# Side-chain changes in a nanobody designed against an acyl carrier protein

Target, an acyl carrier protein from Pseudomonadota: MSESDRLVPKLVSLLEDFTQDWDRDSEAPMTRDTKLLADLGFESIDIIQLLVAIEQDITHKKVPFDQLLMSKGRYVDDLSIGQIADFLAQHTA

Starting nanobody (VHH): QVQLQESGGGVVGPGGSLRLACAFSGRINDLFIFAWFRQTPGEERDFVAAIAWSSDYASYGDFVEGRFTITRDNAKNTVNLQMNFLKPEDTADYYCAAKDARYRPGEFRYWGQGTQVTVSS

Predicted structure:
């Protein structure tokens, strides 16, 4: 079981708490493929709050999230739980 | 309790620049996020930019299009907004806001009184 696979449930739990008051379909389970903007209704400001929460509750240390948010000099359009988990696995050994 | 005070607003011509500053006092923690919003009379507030207090994470509203830069100065307890290439559409009251990131997304608890930016041709 990869470190990324172990991180997915932790991210799901954090995201369920993070979005508990949002008007979304709670019967649809979050998976590696769930996208923050498209599926969960995140806005750009919500992403920065989530990243701070991840450092507080999951990694307990700073993570270079600018590398996750930027690709080829541009901000990414969206992020999936799996992309976040894979990135965290590289920086949380 | 956190108190915020904006400064640096004014009148400029199109293509001009302004630098807004938000000074804060009170107790914050490493989980605080500071943001700038703007509002035109009769409209809802628009998100401009946000920065985490303890890291270099920054986020911008789509209309910013690379023209604005948010920065923080931890030693002076300020958050600044450098606004370049200003357009008449940027005319608004600009508000500094802050929150503890552990609160729900989109809800900022602390607000300043605002500073007016007017871009006139």
């Amino acid at each position: 079981m990869s470190e990324s696979d172990r991180l997915v449930p932790k991210l799901v739990s954090l995201l369920e708490d993070f979005t508990q008051d949002w008007d979304r379909d709670s019967e649809a389970p979050m998976t590696r493929d769930t996208k923050l903007l498209a599926d969960l209704g995140f806005e750009s400001i919500d992403i920065i709050q989530l990243l701070v929460a991840i450092e507080q509750d999951i990694t307990h240390k700073k993570v270079p999230f600018d590398q996750l948010l930027m690709s080829k000099g541009r901000y990414v359009d969206d992020l999936s739980i799996g992309q976040i988990a894979d990135f965290l696995a590289q920086h949380t050994a | 309790q956190v108190q915020l005070q904006e400064s640096g607003g004014g009148v400029v011509g199109p293509g001009g620049s302004l630098r807004l500053a938000c000074a804060f006092s009170g107790r914050i923690n490493d989980l605080f996020i500071f943001a700038w919003f703007r509002q035109t009379p009769g409209e809802e507030r628009d998100f401009v930019a946000a920065i985490a207090w303890s890291s270099d994470y920054a986020s911008y509203g789509d209309f910013v299009e690379g023209r604005f830069t948010i920065t923080r100065d931890n030693a002076k307890n300020t958050v600044n907004l450098q606004m370049n290439f200003l357009k008449p559409e940027d005319t608004a009251d600009y508000y500094c806001a802050a929150k503890d990131a552990r609160y729900r997304p989109g809800e900022f608890r602390y607000w300043g009184q605002g500073t007016q930016v007017t871009v006139s041709s």

The binder initially sits against a helical stretch of the target from Ser44 to Gln56, where hydrophobic Ile45, Ile48, Leu51 and Val52 alternate with polar side chains. Target Phe18 and Phe65 flank the site. Residues are numbered sequentially along each chain, not by an antibody scheme.

All structures and binding outcomes here are computed, not measured. Each step alters the incumbent, the best design so far, and is compared with it.

## S59T

Binder Ser59, in CDR2, hydrogen-bonds to the backbone of target Ser44 and rests against Ser44 and Ile48. The predicted effect of S59T on binding is neutral. Threonine touches the same residues without the hydrogen bond, and its extra methyl brings no evident gain. The incumbent stays.

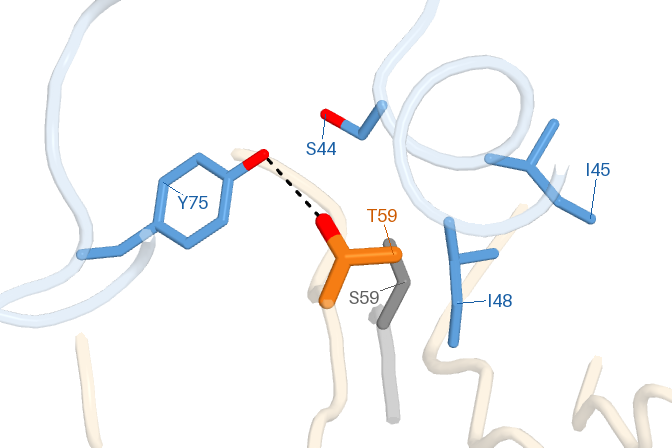
S59T beside target Ser44, Ile45, Ile48 and Tyr75, with the old side chain gray, the new one orange and the target blue. Dashes in these pictures mark polar contacts in a single prediction; some don't hold up in repeat predictions, and the text doesn't count them.

## L31K and S55L

Binder Leu31, in CDR1, lies against target Val52 and Gln56, while Ser55, in CDR2, has no stable contact. The variant shows essentially unchanged binding in the model. Lys31 keeps leucine's partners and Leu55 reaches target Leu51. Binder Ser59 gains a hydrogen bond to target Ser44, but Tyr57 loses one to target Glu55, so gains and losses may cancel. Neither change is kept.

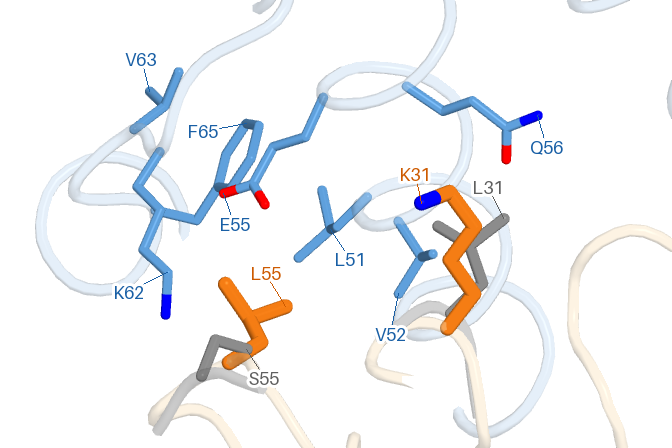
L31K and S55L with target Leu51, Val52, Glu55 and Gln56.

## R104Y

Binder Arg104, in CDR3, only grazes target Asp21 and Gln49. The computed affinity of R104Y comes out about even with the incumbent's. Tyrosine merely brushes Gln49, so in this pose neither side chain seems engaged enough to matter. Arginine remains.

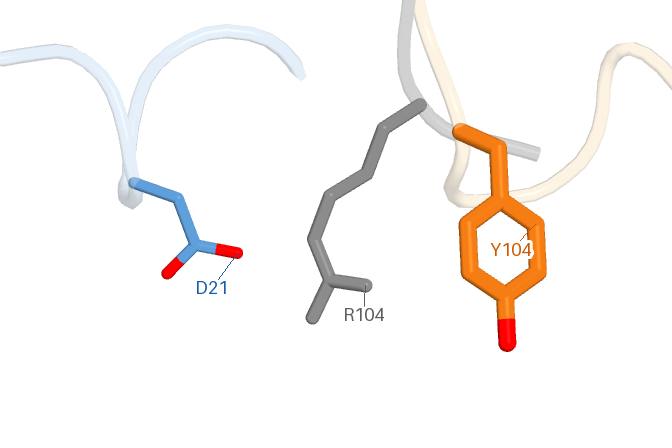
R104Y near target Asp21.

## S55R and S59D

These CDR2 changes replace the unengaged Ser55 and also Ser59, which meets target Ser44 and Ile48. Together they are predicted to weaken binding and are dropped. The complex cannot be placed reliably, leaving no contacts to interpret. A carboxylate could be ill suited beside target Ile48, but the arginine may equally be responsible.

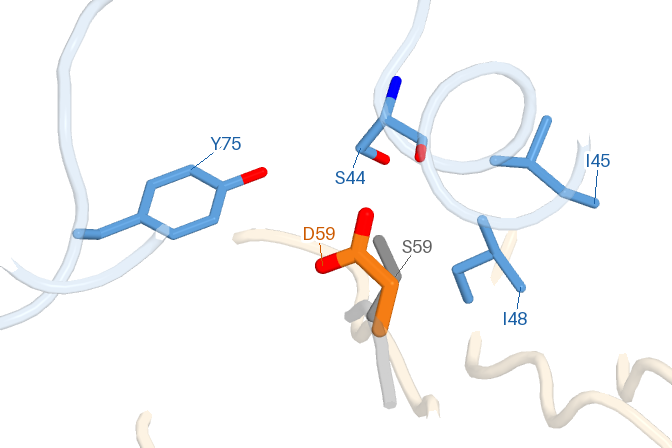
S59D with target Ser44, Ile45, Ile48 and Tyr75.

## E107K

Binder Glu107, in CDR3, makes no lasting contact with the target. E107K seems inconsequential for predicted binding. Lysine finds no partner either, suggesting that reversing a charge away from the contact surface achieves little, even on an acidic target. The change is not adopted.

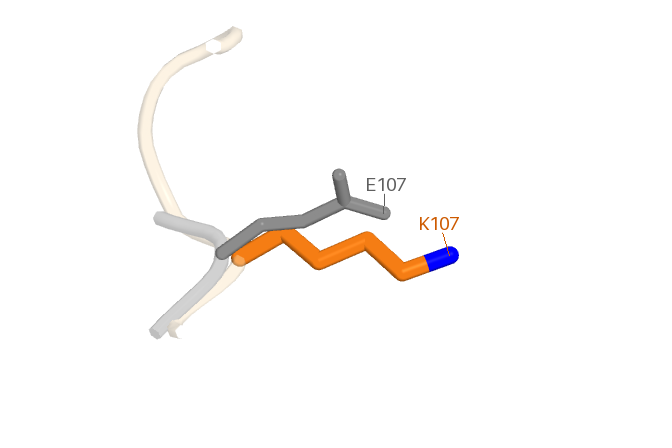
E107K, with no target residue close enough to be drawn.

## L31F

L31F puts a ring where binder Leu31 touches target Val52 and Gln56. Its modelled effect on binding is neutral. Phenylalanine meets the same residues, as lysine did, so this spot appears to accept varied side chains without rewarding bulk. The incumbent is unchanged.

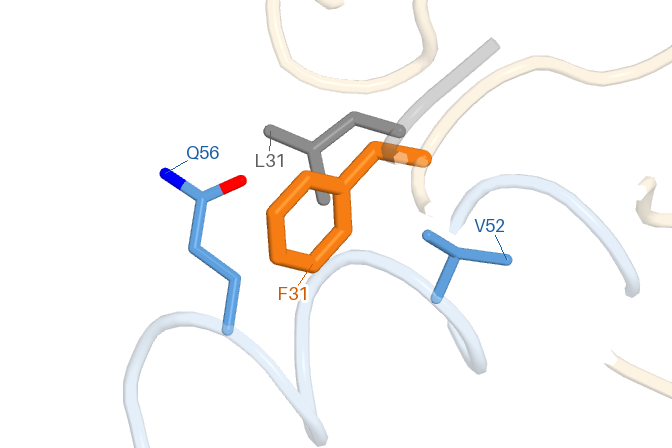
L31F against target Val52 and Gln56.

## Y57Q and G106V

Binder Tyr57, in CDR2, contacts target Leu51, Glu55 and Phe65 and hydrogen-bonds to Glu55 and the Val63 backbone. Gly106, in CDR3, skims target Gln49. The variant shows poorer predicted binding and is discarded. No dependable pose emerges. Glutamine probably cannot replace the ring's broad hydrophobic surface, although valine could also strain a loop position that held glycine.

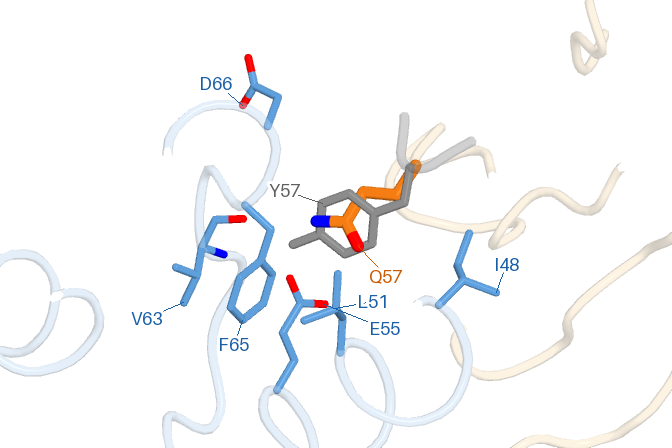
Y57Q among target Ile48, Leu51, Glu55, Val63, Phe65 and Asp66.

## A58P and S59G

In CDR2, Ala58 lightly touches target Ile48 and Tyr75, and Ser59 is hydrogen-bonded to the target Ser44 backbone. Computed affinity comes out level with the incumbent's. Proline retains alanine's marginal contacts, while glycine loses the bond and only grazes Ile48. Serine thus seems dispensable here, unless proline compensates by stiffening the backbone. Neither change is carried forward.

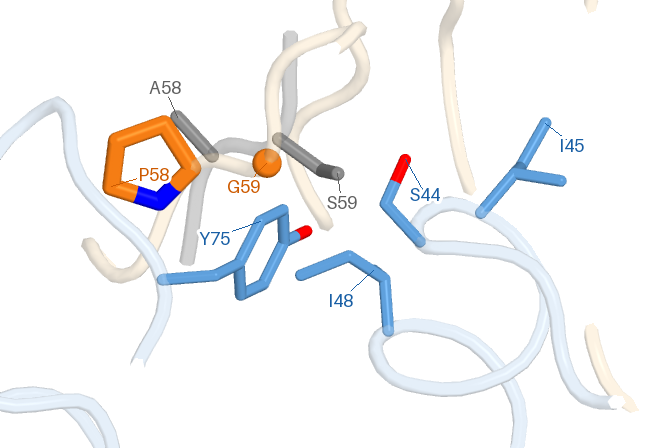
S59G and A58P near target Ser44, Ile45, Ile48 and Tyr75.

## A101N and P105R

In CDR3, Ala101 rests on target Val52 and Pro105 on target Phe18. The pair improves predicted binding and gives a new incumbent.

Asn101 keeps Val52, contacts target Gln49 and hydrogen-bonds to its backbone. Arg105 forms a salt bridge with target Asp21, bonds to the Asp17 backbone and lies along Gln20. Elsewhere, binder Ala50 meets target Ile48, and binder Tyr57 adds target Val52 and Asp66. Longer polar side chains plausibly reach partners that alanine and proline could not, though this step does not separate their contributions.

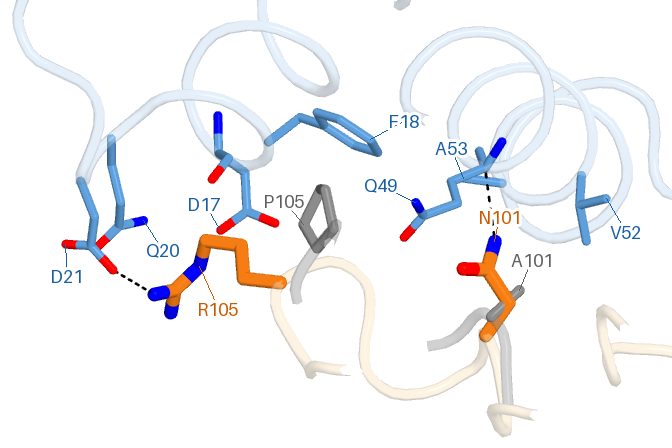
P105R and A101N with target Asp17, Phe18, Gln20, Asp21, Gln49 and Val52, the old binder laid onto the new pose.

## K99Y

Binder Lys99, in CDR3, touches and hydrogen-bonds to target Gln49. K99Y appears unfavorable to binding in the model. Tyrosine still touches Gln49 but makes no hydrogen bond, and binder Phe37 and Tyr57 lose target Ile45 and Asp66, respectively. A flexible donor probably suits the glutamine better than a rigid ring does. Lysine is retained.

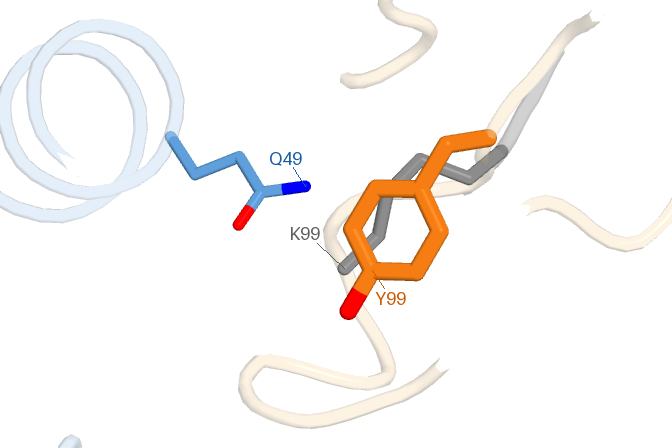
K99Y beside target Gln49.

## I33L and S59I

Binder Ile33, in CDR1, covers target Ile48, Gln49 and Val52, while Ser59 touches target Ile48 and bonds to the Ser44 backbone. The predicted effect is a reduction in binding, so the incumbent stands.

Leu33 loses Val52, and Ile59 contacts target Ser44, Ile47 and Ile48 but has no hydroxyl to offer. The pose shifts: binder Arg105 gains target Trp22 and Asp46, while binder Phe37, Phe47 and Tyr60 lose contacts at target Ser44 and Ile45. Either change could be unseating this framework patch.

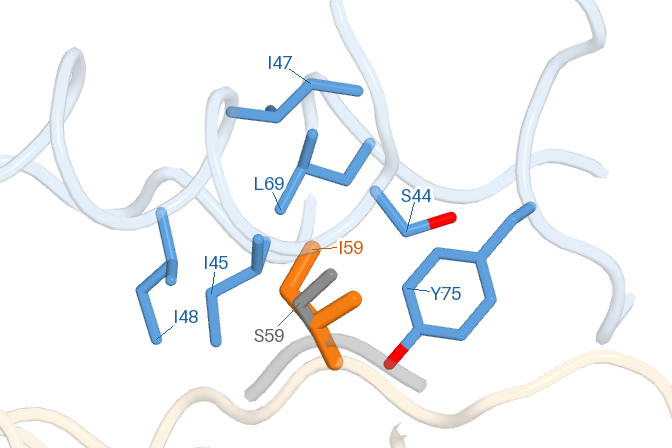
S59I with target Ser44, Ile45, Ile47, Ile48, Leu69 and Tyr75.

## I33F and Y57V

Binder Ile33 sits on target Ile48, Gln49 and Val52. Binder Tyr57 now spans target Ile48, Leu51, Val52, Glu55, Phe65, Asp66 and Leu69, with a hydrogen bond to Glu55. The variant shows far poorer predicted binding and is set aside. Its placement is too uncertain to yield contacts. Valine likely leaves much of the tyrosine's space empty, and phenylalanine may crowd the helix.

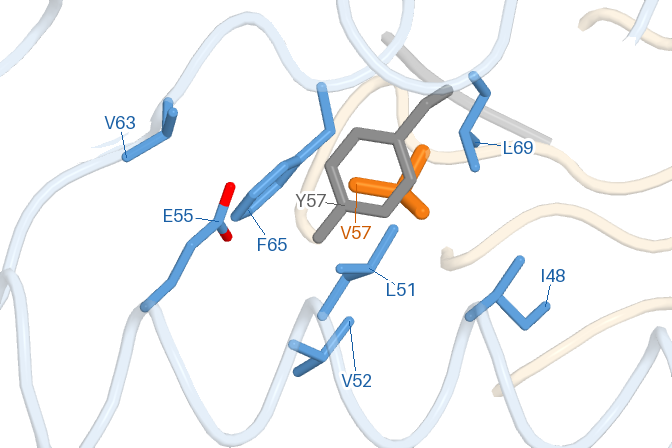
Y57V among target Ile48, Leu51, Val52, Glu55, Phe65 and Leu69.

## S54I

Binder Ser54, in CDR2, makes a hydrogen bond through its backbone to target Lys62. The modelled affinity of S54I falls behind the incumbent's. Isoleucine loses the bond and hardly reaches target Glu55 and Lys62, while binder Phe37, Phe47 and Tyr57 each give up some contact. A branched hydrophobic group may fit poorly at this charged edge and displace the loop. Serine stays.

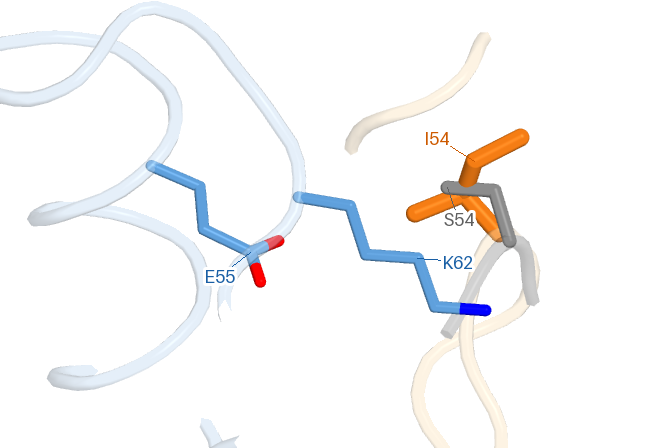
S54I near target Glu55 and Lys62.

## L31S and R104Y

Binder Leu31 touches target Val52 and Gln56. Arg104, in the present incumbent, lies on target Leu14, Phe18 and Ala53 and forms salt bridges with Asp17 and Asp57. The two changes greatly improve predicted binding, and both are carried forward.

Ser31 hydrogen-bonds to Gln56, which binder Arg102 now also touches. Tyr104 gives up the salt bridges but covers Leu14, Asp17, Phe18 and Ala53 and hydrogen-bonds to Asp17. An aromatic ring with a polar tip plausibly suits this acid-rimmed hydrophobic patch. R104Y alone was neutral when the position lay clear of the patch, so context may matter, but the credit cannot be divided between it and L31S.

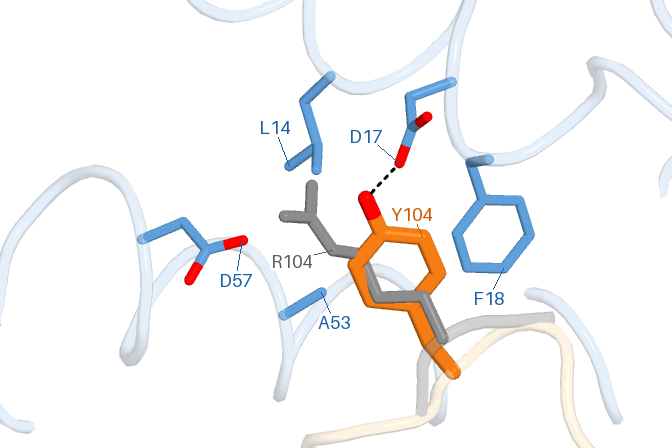
R104Y with target Leu14, Asp17, Phe18, Ala53 and Asp57.

## S59T

Binder Ser59 still bonds to the target Ser44 backbone and touches Ile48. Placed in this incumbent, S59T appears favorable to predicted binding and is adopted. Threonine now keeps the hydrogen bond while contacting target Ser44, Ile47 and Ile48, and binder Tyr57 gains a bond to the target Leu51 backbone. Having both packing and the bond may be the advantage, since the earlier threonine and isoleucine supplied packing alone.

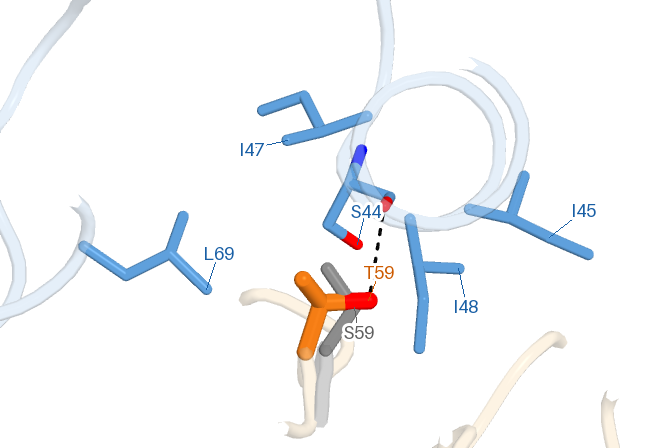
S59T with target Ser44, Ile45, Ile47, Ile48 and Leu69.

## R105P

Binder Arg105 forms salt bridges with target Asp17 and Asp21 and lies against Phe18 and Gln20. The computed effect of restoring proline is a reduction in binding. Pro105 touches only Phe18, and binder Tyr104 trades target Asp17 for Asp57. This single change shows that arginine contributes in the model, probably by pairing with the acidic residues, and it is retained.

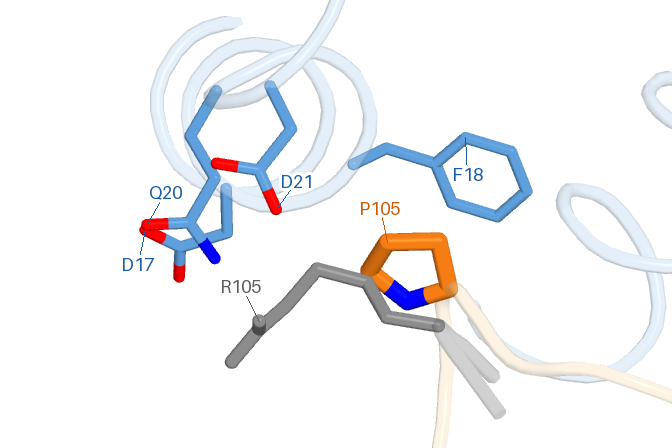
R105P with target Asp17, Phe18, Gln20 and Asp21.

## N101F and Y104R

Binder Asn101 touches target Gln49 and Val52 and bonds to the Gln49 backbone. Tyr104 covers target Leu14, Phe18 and Ala53 and bonds to Asp17. The variant shows much poorer predicted binding and is rejected.

Phe101 loses the hydrogen bond and spreads onto Phe18 and Ala53, while Arg104 has no persistent contact. Despite some new contacts elsewhere, binder Ile33, Phe37 and Phe47 each lose a partner. Phenylalanine may be taking space that position 104 needs, since arginine reached this patch alongside Asn101.

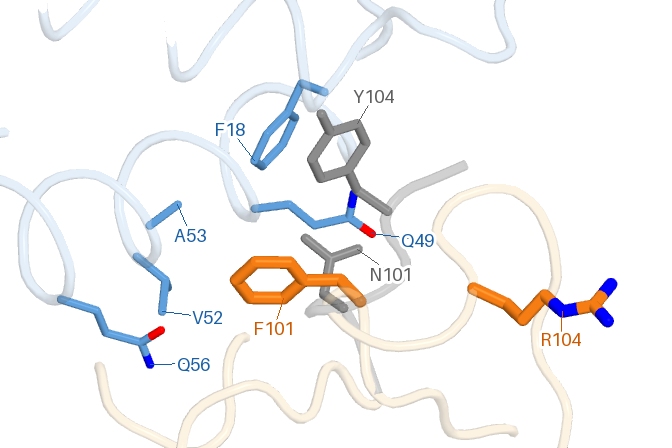
N101F and Y104R with target Phe18, Gln49, Val52, Ala53 and Gln56, the old binder laid onto the new pose.

## N101Q and R105L

Binder Asn101 engages target Gln49 and Val52, and Arg105 pairs with target Asp17 and Asp21. The variant's predicted affinity comes out behind, and the incumbent is kept. Gln101 reproduces asparagine's contacts, including the hydrogen bond, whereas Leu105 only skims target Asp17, Phe18 and Gln20. The lost salt bridges are the likelier cause, consistent with R105P, although the glutamine is not tested alone.

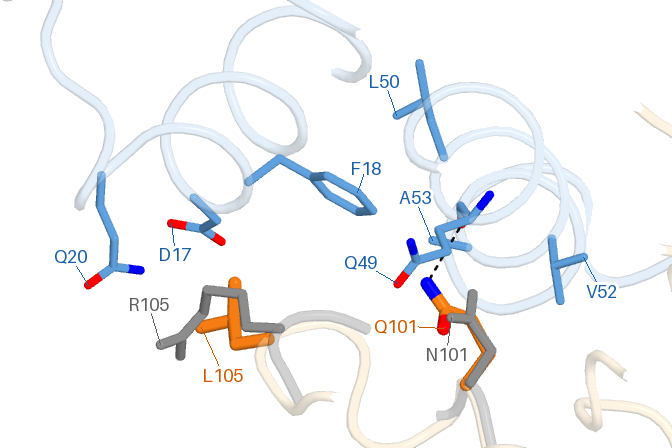
N101Q and R105L with target Asp17, Phe18, Gln20, Gln49 and Val52.

## The resulting design

The best design carries L31S, S59T, A101N, R104Y and P105R. It is predicted to bind far better than the starting nanobody, with a confidently modelled interface.

Its sequence: QVQLQESGGGVVGPGGSLRLACAFSGRINDSFIFAWFRQTPGEERDFVAAIAWSSDYATYGDFVEGRFTITRDNAKNTVNLQMNFLKPEDTADYYCAAKDNRYYRGEFRYWGQGTQVTVSS

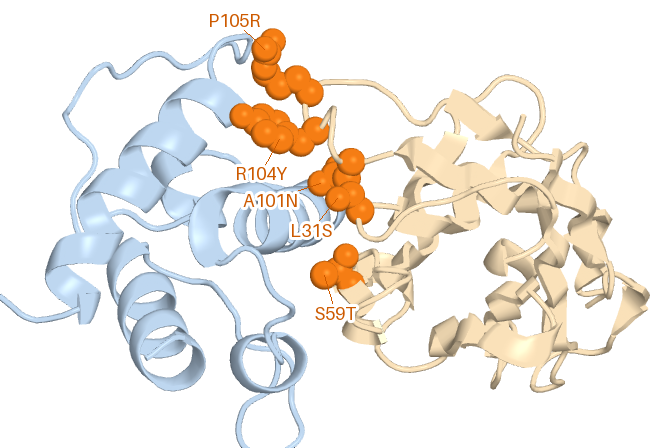
The whole complex, with the target pale blue, the binder pale orange and side chains that differ from the start as orange spheres.

## What the predictions favor for this target

The predictions favor hydrophobic coverage of the target helix, bordered by well-placed polar groups. Binder Tyr57 supplies a large ring among target Ile48, Leu51, Val52, Phe65 and Leu69, and a hydrogen bond to Glu55. Binder Ile33 covers target Ile48 and Val52, while framework Phe37 and Phe47, with CDR3 Phe108, rest on target Ile45.

In CDR3, the favored residues are a flexible donor at 99 and an amide at 101 for target Gln49, tyrosine at 104 over target Leu14 and Phe18, and arginine at 105 for target Asp17 and Asp21. Small hydroxyl-bearing residues suit binder position 31, facing target Gln56, and position 59, where threonine both bonds and packs near target Ser44. Support for Ser31, Asn101, Tyr104, Ile33 and Tyr57 comes from paired changes and is less direct.

The predictions disfavor removing the ring at binder position 57, the charge at 105 or the lysine at 99, and adding hydrophobic bulk at 54 or possibly 101. Several weaker variants also loosen the framework's hold on target Ser44 and Ile45. Changes at unengaged positions offer little, though a neutral change can be worth revisiting once the surrounding interface has changed.